# Reading an antibody interface on a CARD domain-containing protein

The target is a CARD domain-containing protein from Saganbacteria, and the sequence used here may be a single domain of it. The site consists of two helical stretches and the short loop joining them. The binder is an antibody Fv, made of heavy and light variable domains.

Target: MADNDAIIKLQEDIKRFLEVYQVLSPEGKAQFEAQMAGAIKDRDEKTKKLYQALLQAAKDGREIEEAIEEMKKASSS

Starting design: VH: QVQLQQSGPELVKPGVSVKISCKASGYTFTRYDMYWVKQRPGQGLEWIGWINPRKGSTKYNEKFKGKATLTADTSSSTASMQLSSLTSEDSAVYFCARNDSFGFLYWGQGTSVTVSS VL: DIVLTQSPASLAVSLGQRATISCRASESLYFLGFLYLNWYQQKPGQPPKLLIYRASTLQSGIPARFSGSGSRTDFTLTINPVEADDVATYYCQQLLYIPFTFGSGTKLEIK

Folding the sequences together gives this model.
Amino acid sequence: MADNDAIIKLQEDIKRFLEVYQVLSPEGKAQFEAQMAGAIKDRDEKTKKLYQALLQAAKDGREIEEAIEEMKKASSS
Amino acid sequence: QVQLQQSGPELVKPGVSVKISCKASGYTFTRYDMYWVKQRPGQGLEWIGWINPRKGSTKYNEKFKGKATLTADTSSSTASMQLSSLTSEDSAVYFCARNDSFGFLYWGQGTSVTVSS
Amino acid sequence: DIVLTQSPASLAVSLGQRATISCRASESLYFLGFLYLNWYQQKPGQPPKLLIYRASTLQSGIPARFSGSGSRTDFTLTINPVEADDVATYYCQQLLYIPFTFGSGTKLEIK
């Protein structure tokens, strides 16, 4: 039950990230990335790796399900 | 200077289709998505969808799937929207808009579509 | 679909006074450090004009008498002082959840 709720929340956050990134202009993407870089600079390395993987999926235009799979790989390494 | 010039007003009968164009100038057309918005008196503003002009990929508000078809011609820097099987519910002003940062900064002047029997 | 409820539907304000327009979202518009709420001004026969983006960031070229504030679901556009040129309809818009949605509008008049 708790694991299922956490998985659903993560999938929703990934979906939101990908959709938001798509709607931003090139200038907006730069502002978003600058904000995120500042927000994660003091976080643990696992969180930084997850963010970078998600950002790369967004830049590559990956589908939500594909991006979730890539995030799973990044989190287990 | 960024400009979005839309095609002129349309007066049409129910059941036909119409194509609205939006010609872009003053920026690199393929770098920015083009958005479409419907405005009916008393109904406010509704987002229809967007198109990525470089890839031709689109995203639609589910309400407008089957009604609106978005295309882009990079050689003429023109985005177009076709509205099919017109009814009185489609009578509105239609805008194209370009995203900028986090909002729609640049808008076309609007195209009035009037569907009458 | 995210519903944006604007209040009031219409507002009459004396020249030189403060106008306050509210927009309430049915879901939080906060995501990863940003608020995805914009404000537009529209005059009859014209397209919408972007005033404020990310809830509080003033668009270049917009007078400083326009300001925006808010958090997660409750947002405010403030016009202070109101000038004659501000007679228009004002819309909030969210750009976080597809389909993107607009508020129902607030008509500002000078009394």

Residues are numbered sequentially along each chain, not by an antibody scheme. The site's first helix offers target D13, R16, F17, E19, V20, Q22 and V23, the loop is L24 and S25, and the second helical stretch runs from P26 to M36. At the start, the light chain lies across both helices while the heavy chain gathers around the loop.

Nothing here is measured: the structures are computed, and every effect on binding is a judgment drawn from how the modelled interface scores. Each candidate is made from, and compared with, the best design so far, called the baseline.

## The light chain against the helices

The first candidate carries light G33L in CDR-L1, a swap predicted to weaken binding. Glycine only grazes target Q35, whereas leucine reaches target M36 and A39. The added packing does not explain the drop, though the loop may need glycine's backbone freedom.

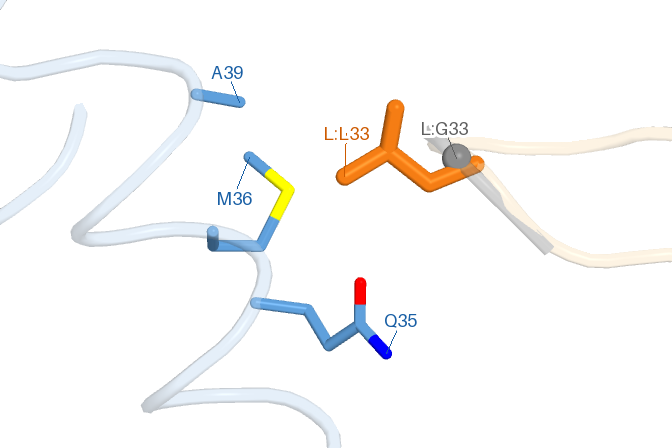
Light G33L beside target Q35, M36 and A39, with the old side chain gray, the new one orange and target residues blue. In every panel, a dashed line is a polar contact in that particular model; the text goes by what most predictions agree on, which may be fewer bonds.

With light F31E, also in CDR-L1, predicted binding is far weaker. Phenylalanine rests against target D13, R16 and F17, but the glutamate variant cannot be placed reliably. A negative charge might seem to suit R16, yet it also comes near D13 and removes a nonpolar partner for F17, which probably matters more.

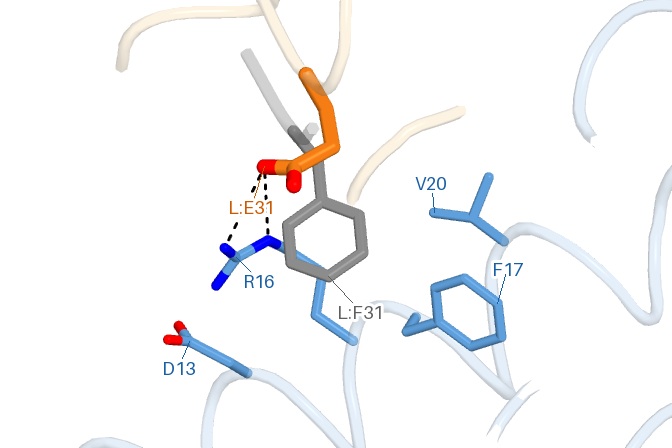
Light F31E with target D13, R16, F17 and V20.

Light L96I, in CDR-L3, makes a much poorer predicted binder. Leucine lies against target R16 and hydrogen-bonds to it through the backbone; with isoleucine, no dependable complex emerges. The two are isomers, so shape is the likely issue: branching next to the backbone may disturb the loop.

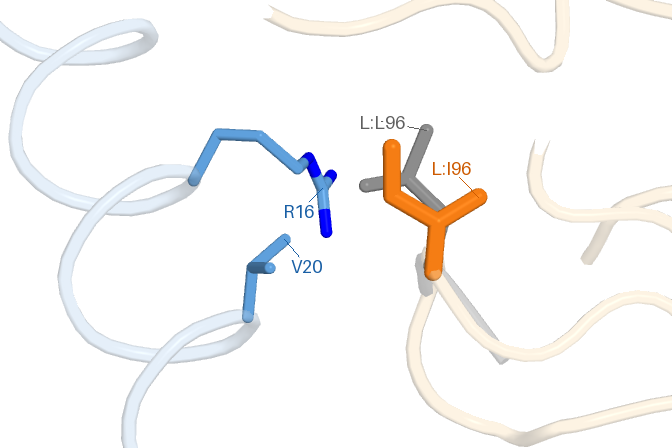
Light L96I with target R16 and V20.

## The connecting loop and the second helix

Heavy N99Q, in CDR-H3, scores below the baseline. Both amides hydrogen-bond to the backbone of target V23 and touch target S25, while packing on V23 passes from heavy Y35 to heavy W50. These contacts give no clear cause, although glutamine's extra length may shift its neighbours.

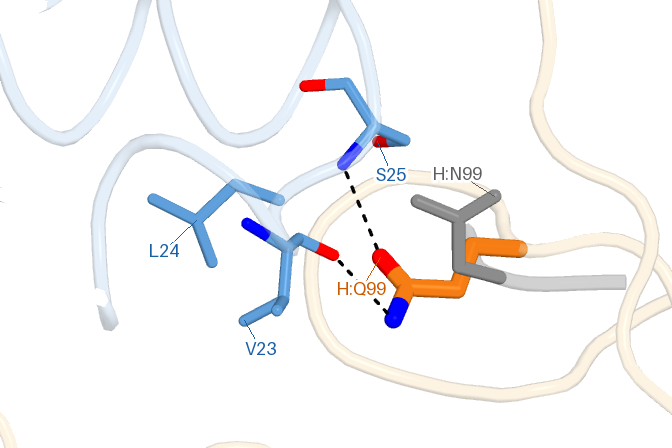
Heavy N99Q with target V23, L24 and S25.

The CDR-L1 swap light F34T reduces predicted binding. A ring that covers target F32 and Q35 gives way to a small side chain hydrogen-bonded to Q35. The light G33 backbone also bonds to Q35 and heavy W50 meets target V23, but heavy S101 and light R54 lose their bonds to target Q31. The new polar contacts apparently do not repay these losses.

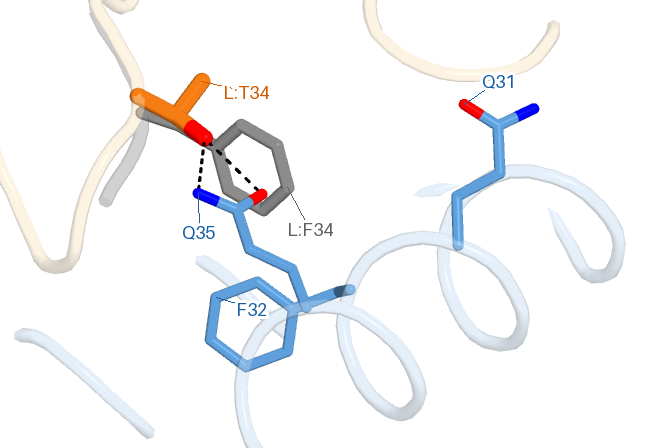
Light F34T with target Q31, F32 and Q35.

Pairing heavy Y32R in CDR-H1 with light L96V is predicted to weaken binding greatly. The tyrosine spans target S25, P26 and E27 and hydrogen-bonds to E27, and the leucine sits against target R16. The variant's placement is too uncertain to read. Valine branches as isoleucine does, echoing light L96I, but either swap could be responsible.

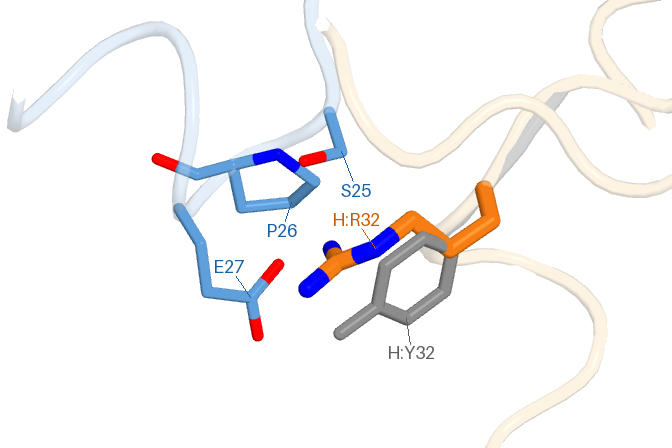
Heavy Y32R, laid onto the baseline's pose, with target S25, P26 and E27.

Light F34N together with light R54Q, in CDR-L2, gives a poorer predicted binder. Both new amides hydrogen-bond to target Q35. However, light position 34 no longer touches target F32, and target Q31 loses its bonds from light R54 and heavy S101. The resemblance to light F34T suggests that the ring is useful, though this pair cannot isolate it.

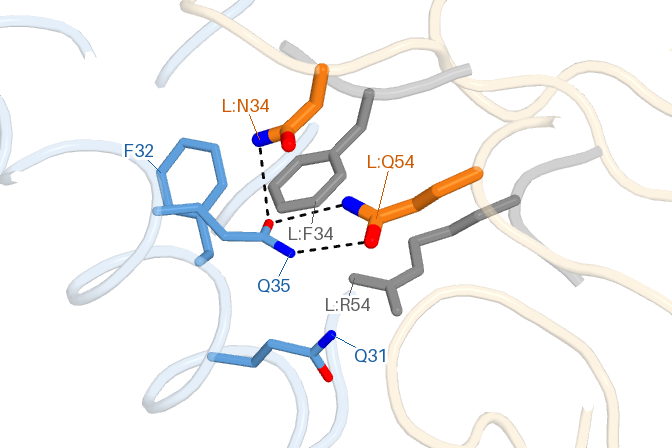
Light F34N and R54Q with target Q31, F32 and Q35.

When heavy N99Q is combined with light G33N, predicted binding falls sharply. The original residues meet target V23 and S25 on the heavy side and skim target Q35 on the light side; the variant settles into no trustworthy arrangement. Since heavy N99Q alone costs less, replacing the glycine probably adds to the damage.

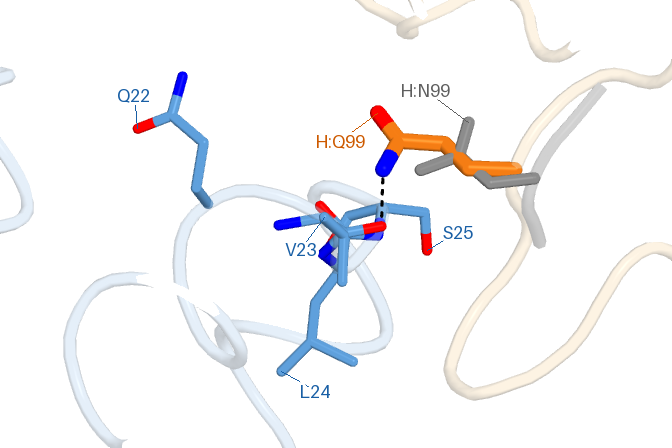
Heavy N99Q with target Q22, V23, L24 and S25.

Heavy D100W, in CDR-H3, is predicted to strengthen binding. Aspartate holds a negative charge close to the equally negative target E27, whereas tryptophan lays a neutral ring against that side chain. Relief of repulsion and added packing may both contribute. This candidate becomes the baseline.

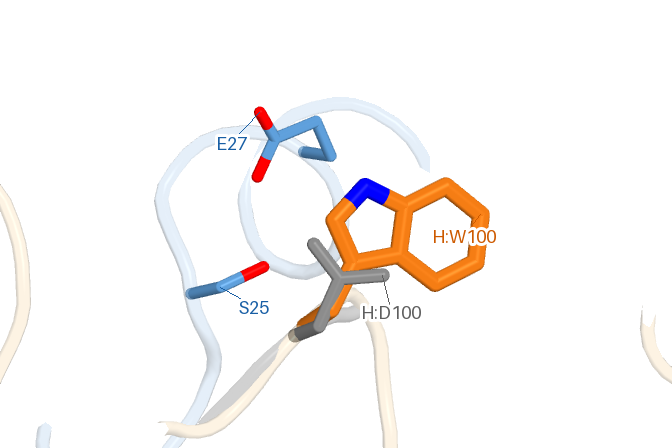
Heavy D100W with target S25 and E27.

## Across both chains

Heavy N99R with light Y36D, in CDR-L1, scores far below the new baseline. Before the swaps, asparagine bonds to the target V23 backbone and tyrosine covers target V20; afterwards the complex has no reliable geometry. Each swap brings a charge toward nonpolar surface, where shedding water is likely to be costly.

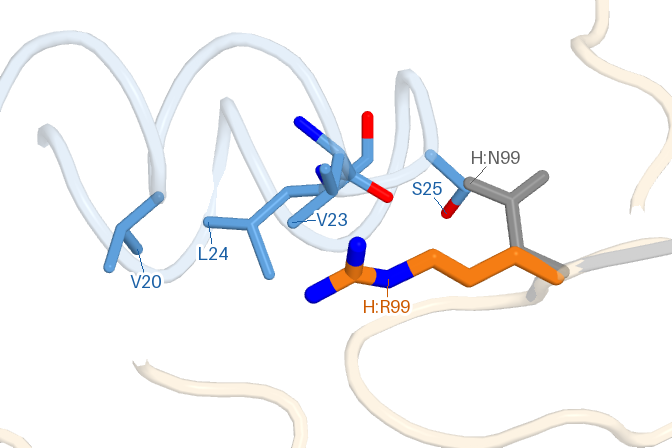
Heavy N99R, laid onto the baseline's pose, with target V20, V23, L24 and S25.

With heavy S101D in CDR-H3 and light L32A in CDR-L1, predicted binding is improved. Aspartate keeps serine's backbone hydrogen bonds to target S25 but drops the bond to target Q31, which heavy F102 also stops touching. Alanine meets target F32, where leucine in the baseline meets target F17 and M36, and the light L96 backbone regains its bond to target R16. The smaller side chain may let the light chain seat differently, but neither swap can take the credit alone. Both are carried forward.

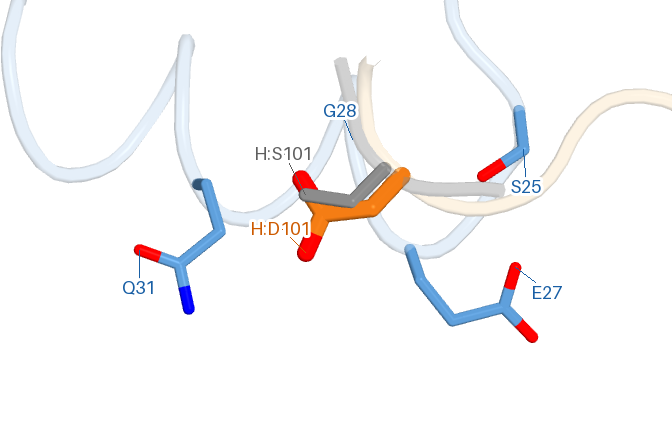
Heavy S101D with target S25, E27, G28 and Q31.

The candidate bearing heavy R31E, in CDR-H1, and light F31M is a much poorer predicted binder. Glutamate hardly reaches target P26, on which arginine rests. Methionine keeps target R16 and F17 and trades target D13 for V20 and F32, while the bond from light L96 to R16 disappears. That loss may contribute, as may a new negative charge in the neighbourhood of target E27.

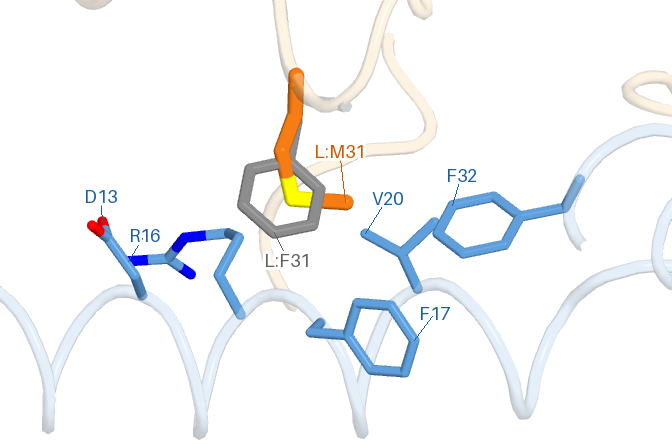
Light F31M with target D13, R16, F17, V20 and F32.

Heavy Y32M plus light R54H greatly reduces predicted binding. The variant cannot be positioned with confidence, so its contacts are unknown. In this baseline light R54 only brushes target Q31, while heavy Y32 still covers target S25 to E27 and bonds to E27. Losing the tyrosine is therefore the likelier cause, though it is never tested alone.

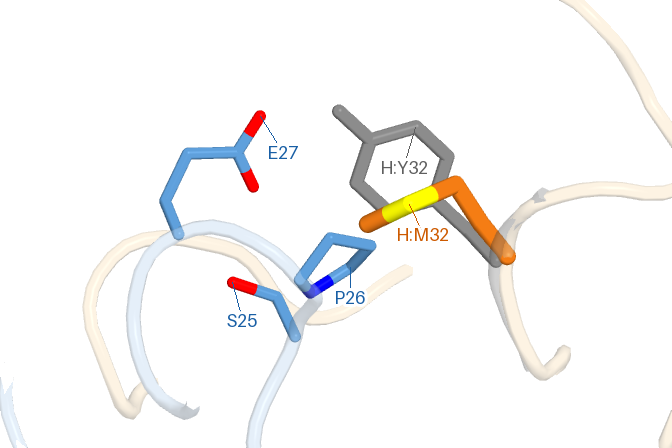
Heavy Y32M, laid onto the baseline's pose, with target S25, P26 and E27.

## The first helix and target V23

Light F31L with light F100P, in CDR-L3, leaves predicted binding essentially unchanged. Leucine preserves the contacts with target D13, R16 and F17, suggesting that a nonpolar side chain there need not be aromatic. Proline gives up phenylalanine's hold on target V23, where heavy W50 also replaces heavy Y35 as a packing partner. A new salt bridge from heavy R31 to target E27 and a hydrogen bond from the light I98 backbone to target E19 may compensate. Neither swap is kept.

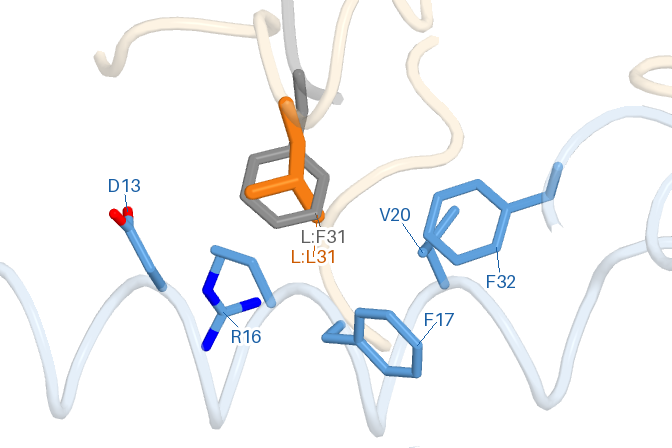
Light F31L with target D13, R16, F17, V20 and F32.

Light L95I and light F100L, both in CDR-L3, together score above the baseline. Isoleucine presses against target V23, which light L95 scarcely reaches, and the new leucine retains phenylalanine's contact with it. The changes at heavy R31, Y35 and W50 and light I98 seen in the previous candidate recur. Because they bring no net gain there, fuller nonpolar packing around V23 is a plausible explanation here. Both swaps join the baseline.

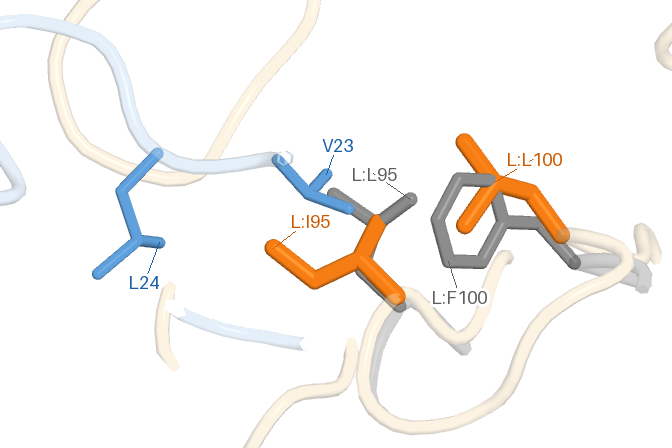
Light L95I and F100L with target V23 and L24.

For heavy N99D with light Y97P, in CDR-L3, predicted binding is weaker. Aspartate bonds to the backbone of target S25 instead of V23, and proline abandons tyrosine's contact with target R16, only grazing target E19. Heavy R31 loses its salt bridge, and light L96 loses both its bond to R16 and its packing against target V20. Proline may distort the loop, but the two effects cannot be separated.

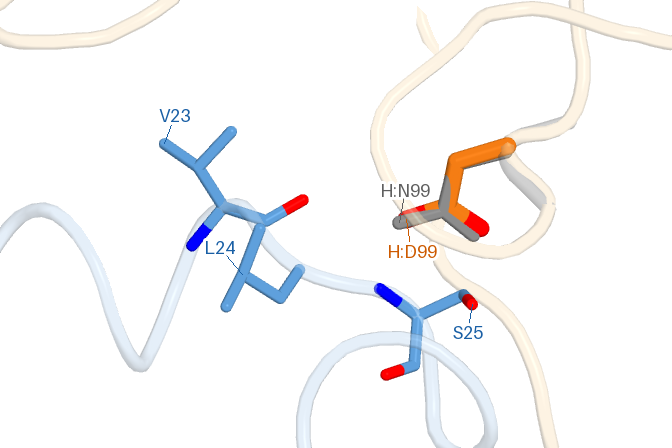
Heavy N99D with target V23, L24 and S25.

Heavy N99I scores about level with the baseline. Asparagine's hydrogen bond to target V23 is exchanged for packing against target V23, L24 and S25, and light F31 gains contact with target F32. The bond thus seems replaceable by a compact nonpolar side chain. The baseline keeps asparagine.

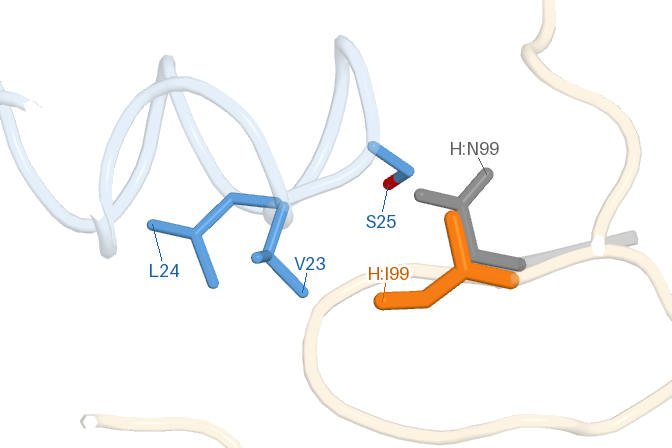
Heavy N99I with target V23, L24 and S25.

## The whole interface

The best design carries heavy D100W and S101D with light L32A, L95I and F100L. It is a far better predicted binder than the start, and its interface is modelled with confidence.

Final design: VH: QVQLQQSGPELVKPGVSVKISCKASGYTFTRYDMYWVKQRPGQGLEWIGWINPRKGSTKYNEKFKGKATLTADTSSSTASMQLSSLTSEDSAVYFCARNWDFGFLYWGQGTSVTVSS VL: DIVLTQSPASLAVSLGQRATISCRASESLYFAGFLYLNWYQQKPGQPPKLLIYRASTLQSGIPARFSGSGSRTDFTLTINPVEADDVATYYCQQILYIPLTFGSGTKLEIK

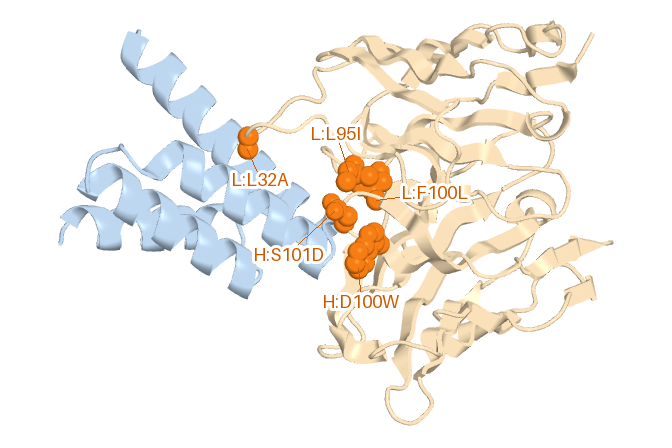
The final complex, with the target pale blue, the binder pale orange and side chains that differ from the start as orange spheres.

Along the first helix, the predictions favor nonpolar side chains of well-matched shape. Light I95 and L100 join heavy W50 around target V23, and light Y36 covers target V20. Target R16 is met by light L96, light Y97 and phenylalanine, or perhaps leucine, at light position 31.

At the connecting loop, they favor a compact, uncharged residue at heavy position 99, either asparagine or isoleucine, and backbone hydrogen bonding from heavy position 101 to target S25. Heavy Y35 bonds to the target V23 backbone, and heavy F102 covers target L24 and G28. Target E27 is best served by aromatic and positive neighbours: heavy Y32, W100 and R31. Further along the second helix, the predictions favor keeping light G33 and F34, with light A32 supported only in company with heavy D101.

The predictions disfavor an acid at heavy position 100 or light position 31, branching next to the backbone at light position 96, a longer side chain at heavy position 99, and trading the light F34 ring for a small polar group, even one that makes a new hydrogen bond.